# Side-chain swaps in an antibody against a HicB family protein

The target was a predicted nuclease of the RNase H fold, HicB family, from Succinivibrio dextrinosolvens.

Target sequence: MEKDNLLKYKNYIGSIEYNLKDKVLFGKFLFIDDLISYEGETLGDLEGNFKEAVDDYLQTCAEFGKKPQKSYRGSFNIRTTPLIHHRLSYYAKAKGVSLNRLITDIFNSYIENNQKNI

Starting antibody Fv, numbered sequentially along each chain: VH: EVQLVESGGGLVQPGGSLRLSCAASGFGSSIPGMHWVRQAPGKGLEWVAAINSNYGKFYYADSVKGRFTISADTSKNTAYLQMNSLRAEDTAVYYCSRGRYGRYFAVWGQGTLVTVSS VL: DIQMTQSPSSLSASVGDRVTITCRASQDIFEFLAWYQQKPGKAPKLLIYSADTLESGVPSRFSGSRSGTDFTLTISSLQPEDFATYYCQQYRRRPPTFGQGTKVEIK

Co-folded model of the target and the binder:
């Protein structure tokens, strides 16, 4: 995914979107479960409002005793069949890469092949 | 425990003025973003104004722009609503509220009644 | 501004009934919707945020759902303390706006 078209502040990432019907720029926080949005009439307004929303989110979490959600760390557990596990291990060896690297390459290929739907 | 207590309501003639106060407790060292929401007798809820004191931003409903001014005194942990040029349609219970993750209202005071009549 | 239209305006129900209240947004608000309960003479109380997430301390008989711009609050088995007025509120765009309310009365 191209990251040059995203807002970034204090390790939070936000989208840049527009709605022609409403004639406004808007966005939402990405890669966290909490649903937070912002909007603006100009790109400068949008960026300022995104930063404000991040600071408000952090302050609100502190006030209500909630730990702020973190970005995905890229580590998670997968449970699969013994056959799939064995075959992927074989192919990783054959390619001279770690199982983790092979699986990451497979994930990247799937994401790229489905990019038109994102 | 987070608590909000409104005060300053009363009876006033059309064209008069009142200042409402919202005393906050149980928050951290600074006043959070605060909102005023009103409810006319027997009617629904109407958002009135908001302040984000950290960014010096003020927001008003169209029905009160130019007549109402929201402010805060961080040393007293108190938000204010100065209401000028009051009209009969401003008659309502005025609630202050702390917005969570933007603009939904998790903490409410008990309200203060403002009656505008001749 | 985004208009929120609630239906019905009022309903009568008995303890134990399943109650459904709907709210329609005039434009797409995604999941940026909250539900409030208000008893006479009291401040509103937050029940649900993000369309379907229960606020801490709210009984599990309350639930929310979304289908496009239509949102539903359901009380699976009405209790005596649930007779109140219910409001939806969008927080996708400023100004935040409320539905006109639904009064739930004892039959």

All structures and binding effects described here were computed, not measured.

## The light chain beside target L35 and K28

The first mutant, VL E31D, was predicted to be harmless but no help. The glutamate had rested against target L35, and the shorter aspartate, with the same charge, only grazed it. Elsewhere, VH P32 gained a contact with target Q59. The starting design remained the parent, the best design so far and the base for the next mutant.

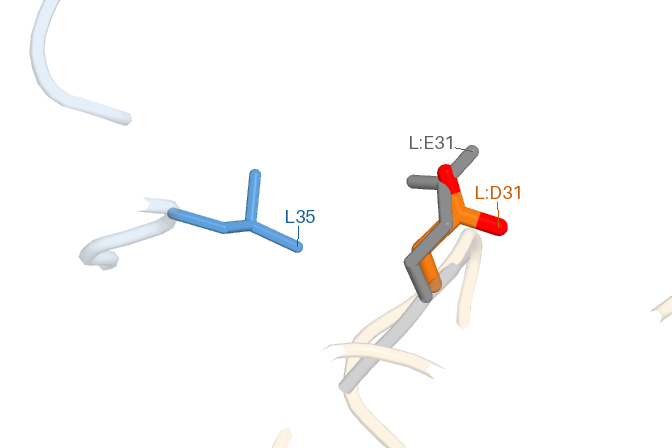
VL E31D beside target L35, with the old side chain in gray, the new one in orange and the target in blue. In every panel, a dashed line is a polar contact in that particular model; the text follows the consensus of the predictions, so the two can differ.

VL F30D was expected to help, and it became the parent. The phenylalanine had found no lasting partner, whereas the aspartate formed a salt bridge with K28 on a target strand. VL R92 also gained a salt bridge to target E17 and a hydrogen bond to the backbone of target G27. These gains apparently outweighed both the aspartate's closeness to the like-charged E17 and the loss of some VH contacts, including the bridge from VH R98 to target D56.

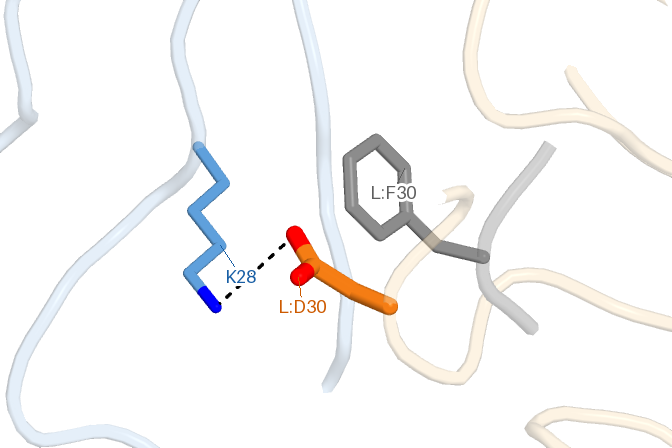
VL F30D with target K28.

Swapping in another aspartate, VL S50D, was predicted to be neutral. Old and new side chains both lay against target L35, whose hydrocarbon side chain offers a charge nothing to pair with. The swap was not kept.

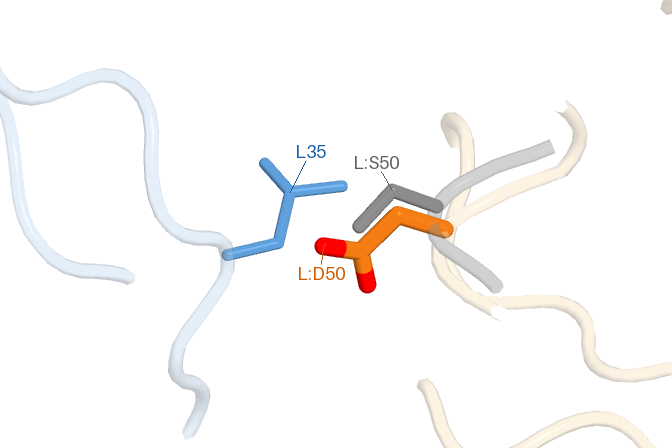
VL S50D with target L35.

## The heavy chain along the acidic helix

VH P32R was predicted to be helpful. Proline had only brushed target Q59 and E63. Arginine formed salt bridges with target D56 and E63, hydrogen-bonded to T60 and lay against Q59. A long, positive side chain probably suited this helix because it could reach acids two turns apart on the same face. This mutant became the parent.

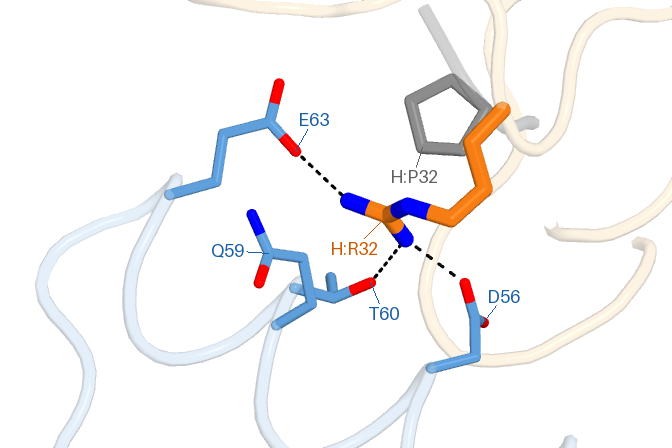
VH P32R with target D56, Q59, T60 and E63.

Together, VH G33V, VH R100M and VL Y91F were expected to help, and all three were carried forward. The clearest change was at VH 100, where methionine settled against target T60 and F64, which arginine had only skimmed. A flexible, nonpolar side chain is a plausible match for that phenyl ring, and VH F27 and R98 gained contacts with it too. VH 33 still had no steady partner, and VL 91 kept its backbone hydrogen bond to target S37. No swap was tested alone, so the credit belonged to the set.

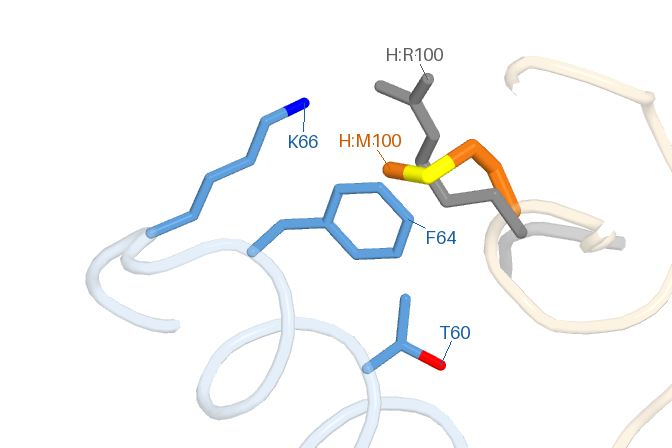
VH R100M with target T60, F64 and K66.

The combination of VH G28L, N54D and Y55P was predicted to be harmful. Leucine made fuller contact than glycine had, reaching target A62 and E63. However, the new aspartate sat near target E52, and proline gave up the tyrosine's contact with E52 and its hydrogen bond to target D55. Repulsion between the acids, or proline's constraint on the loop, may have been responsible. The parent stayed.

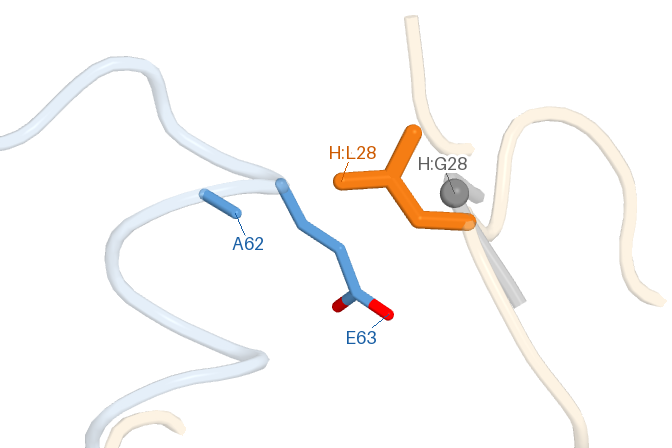
VH G28L with target A62 and E63, the old binder laid onto the new pose.

A mutant carrying VH I31R and Y55Q with VL S50Y and F91N was expected to hurt badly and was dropped. In the parent, VH I31 had grazed target E63, VH Y55 had engaged target E52 and D55, VL S50 had touched target L35, and the VL F91 backbone had bonded to target S37. The mutant could not be placed reliably on the target, leaving no new contacts to explain the result.

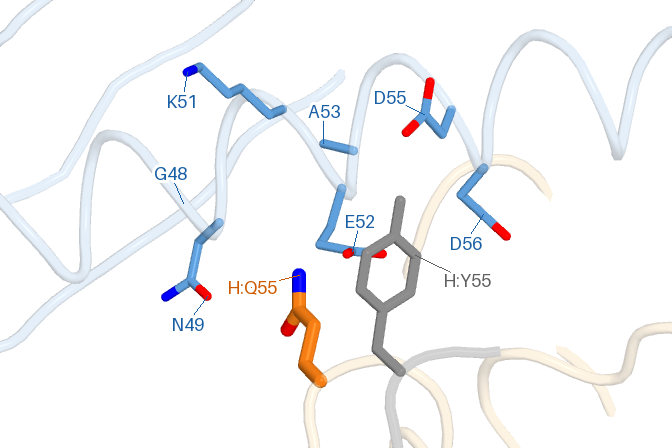
VH Y55Q near target E52, D55 and their neighbors.

## The heavy-chain loops and the surface around target I36 and T60

VH Y55S, Y101F, G102S and R103N were predicted to be helpful as a group, and they formed the new parent. F101 kept the tyrosine's contacts with target D34, I36, Y57 and T60 and added K66, suggesting that the ring mattered more than its hydroxyl. S102 made a hydrogen bond to the backbone of target L35, where the parent's glycine had no steady contact.

There were losses as well. VH S55 gave up target E52 and D55, and VH N103 lost the arginine's hydrogen bond to target S37 and salt bridge to E39. VH R98 also lost its bonds to target T60 and E63. Which swap drove the gain was unresolved, but VH Y55 was dispensable here, so its removal alone was a weak explanation for the two preceding results.

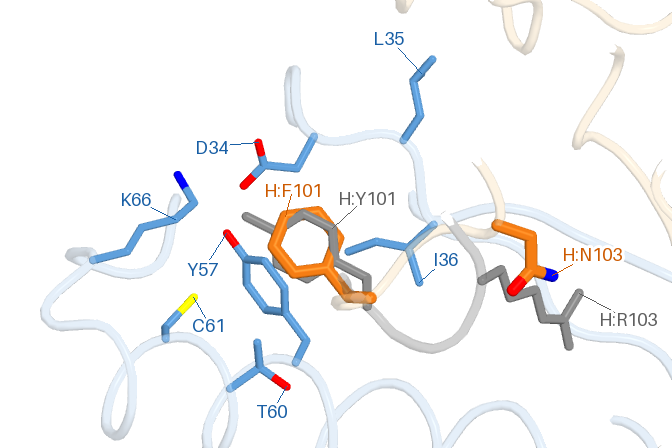
VH Y101F and R103N with target residues including D34, I36, Y57, T60 and K66.

Combining VH R32Y, N52Y and S102N with VL R92K was predicted to be very harmful. Tyrosine at VH 32 lay against target Q59 but lost both salt bridges to the helix. Lysine at VL 92 retained the contact with target F26 and the backbone bond to S37, yet lost target E17, G27 and K28. Although it has the same charge, lysine lacks arginine's broad, flat array of hydrogen-bond donors.

VH 52 still only grazed target D56, while VH N102 added contacts with target I36 and S37. The two lost arginines were therefore the likeliest causes, though neither swap was isolated. The parent was retained.

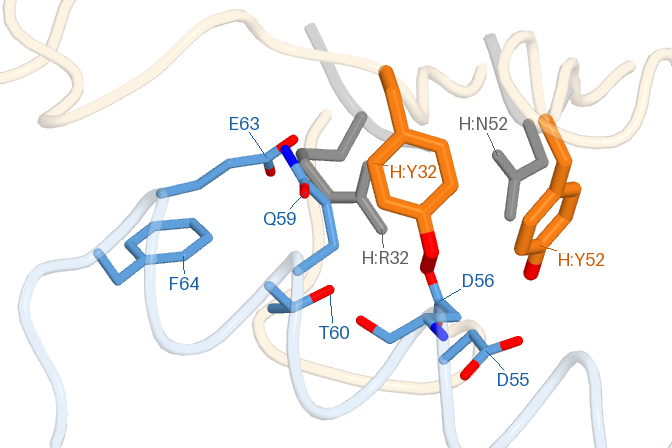
VH R32Y and N52Y with target D55, D56, Q59, T60, E63 and F64.

## The rim of the interface

On its own, VH S30V was expected to hurt. Serine had lightly touched target E63 and F64, and valine made similarly faint contact with Q59 and E63. Farther away, VH gained polar bonds to the helix, while VH M100 lost contact with target T60 and VL D30 and R92 no longer pressed against target K28. These mixed shifts gave no clear cause, and the swap was discarded.

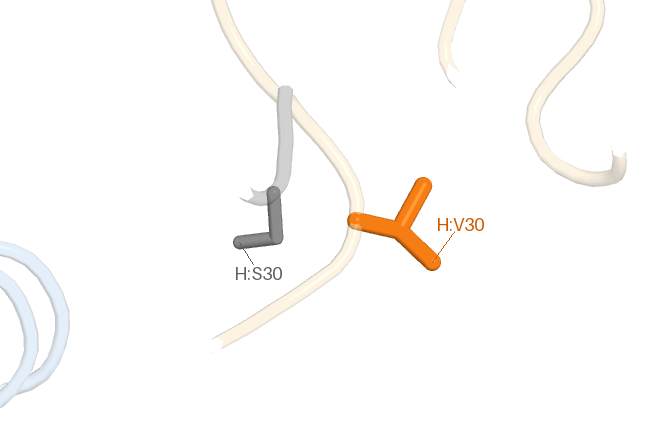
VH S30V, the old binder laid onto the new pose, with no target residue close enough to draw.

VH I31P was predicted to be harmful and was also left behind. Isoleucine had no steady target contact, and proline only brushed target E63. VH S29 and R98 actually gained bonds to E63, so the contacts did not explain the outcome. Proline may have restricted the loop just before VH R32.

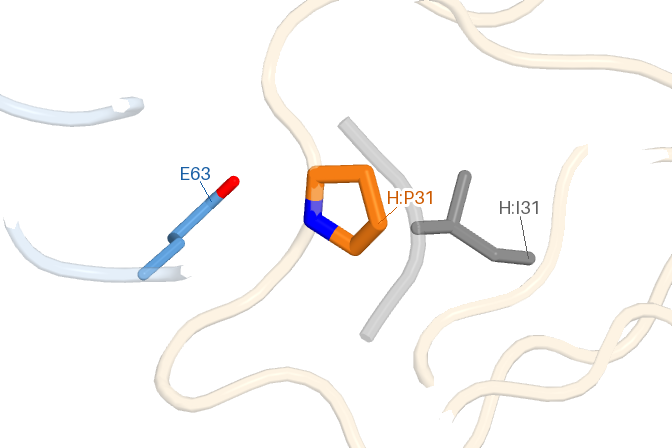
VH I31P with target E63.

The swap VH Y104I was expected to hurt. Neither residue made steady contact with the target, but much as with VH S30V, polar bonds to the helix appeared while the VL packing against target K28 loosened. The tyrosine may have supported the shape of its loop or the pairing of VH with VL. It stayed in the parent.

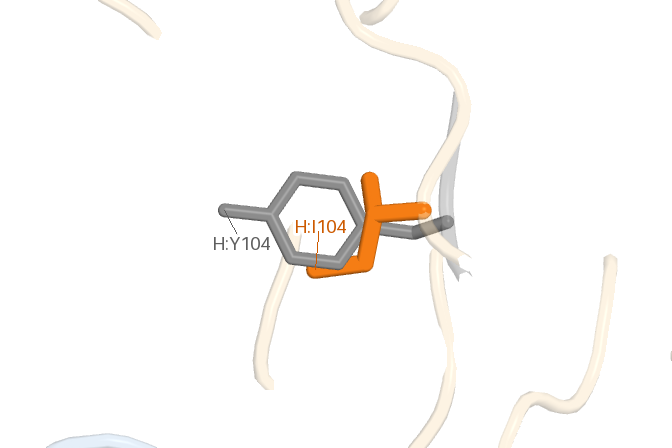
VH Y104I, with no target residue close enough to draw.

VL E31N was predicted to be harmless, with no real gain, and was not adopted. Both side chains only skimmed target L35. Taken with the earlier aspartate mutant, this suggested that modest changes of length or charge mattered little here.

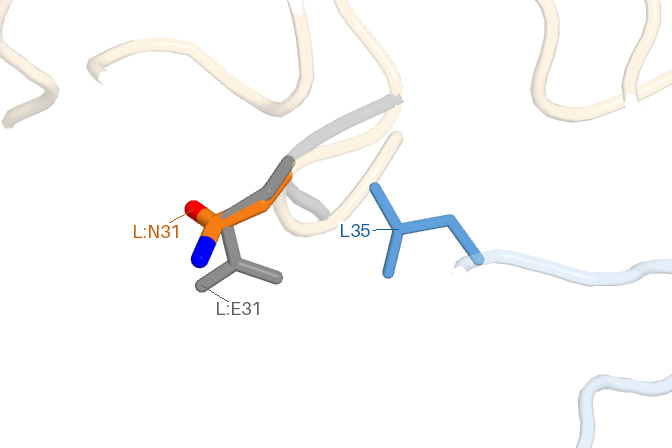
VL E31N with target L35.

## The light-chain loops across the target strands

VH F101Y together with VL R92S, R93S and R94Y was expected to hurt severely, so the parent stood. No trustworthy placement emerged for this mutant. In the parent, VL R92 and R93 had formed salt bridges with target E17 and D22, respectively, and both lay against target F26. VL R94 had held target E39 through a backbone hydrogen bond and close packing. Tyrosine at VH 101 had served in earlier parents, so stripping the arginines from this acidic surface was the more plausible cause.

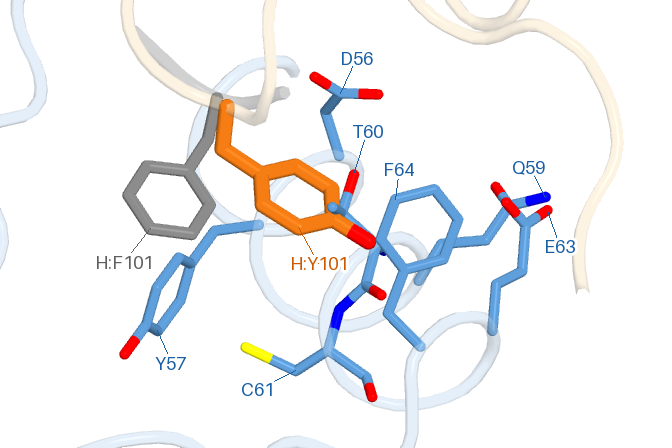
VH F101Y, laid onto the parent's pose, with target residues including Y57, T60 and F64.

A mutant with VH K57R and VL D30T, F32I and R94Y was predicted to be very harmful and was not kept. Its position on the target was also uncertain, leaving only the old contacts as clues. VH K57 had bonded to target N49 and E52, VL D30 had paired with target K28, and VL F32 had covered target K28, L35, I36 and S37. Losing the acid or the broad ring could have mattered. So could VL R94Y, beside target E39, which was shared with the previous mutant but never tested alone.

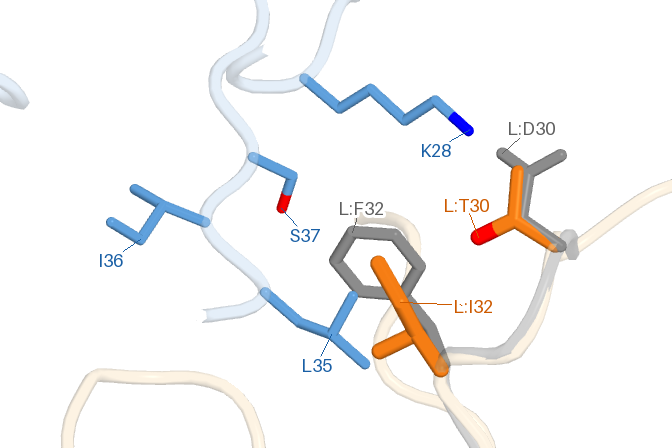
VL F32I and D30T, laid onto the parent's pose, with target K28, L35, I36 and S37.

## The whole interface

The best design carried VH P32R, G33V, Y55S, R100M, Y101F, G102S and R103N, plus VL F30D and Y91F. It was predicted to be far better than the start, with moderate confidence in its modelled interface.

Final sequences: VH: EVQLVESGGGLVQPGGSLRLSCAASGFGSSIRVMHWVRQAPGKGLEWVAAINSNSGKFYYADSVKGRFTISADTSKNTAYLQMNSLRAEDTAVYYCSRGMFSNYFAVWGQGTLVTVSS VL: DIQMTQSPSSLSASVGDRVTITCRASQDIDEFLAWYQQKPGKAPKLLIYSADTLESGVPSRFSGSRSGTDFTLTISSLQPEDFATYYCQQFRRRPPTFGQGTKVEIK

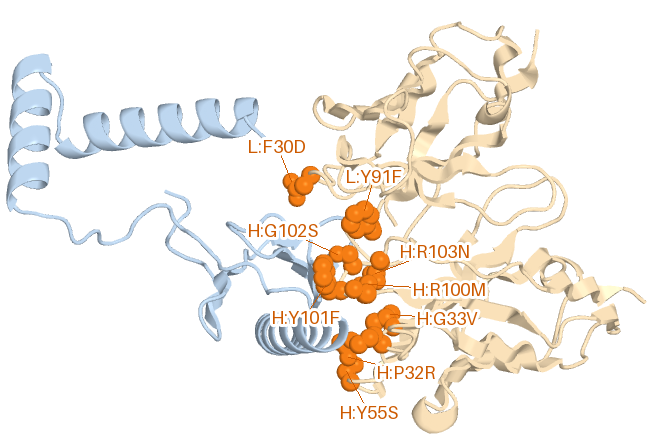
The final complex, with the target in pale blue, the binder in pale orange and side chains that differ from the start as orange spheres.

The predictions favored long, positive side chains facing the target's acids. On the helix, VH R32 paired with target D56 and E63, and VH K57 with target E52. Around the strands, VL R92 and R93 paired with target E17 and D22, while the VL R94 backbone bonded to target E39. Target K28 called for the opposite charge, supplied by VL D30. Of these residues, VH R32 and VL D30 had the firmest support, since each was predicted to help as a single swap.

Between the charged patches, the favored design used nonpolar side chains: VH M100 against target T60 and F64, an aromatic ring at VH 101 against target I36 and Y57, and VL F32 and F91 around target L35. The small, polar VH S102 added a hydrogen bond to the target backbone.

The swaps tried alone at VL 31 and 50 offered no predicted gain. The predictions argued against combinations that removed the charge pairs, and against valine at VH 30, proline at VH 31 and isoleucine at VH 104, even though those positions had little or no contact with the target.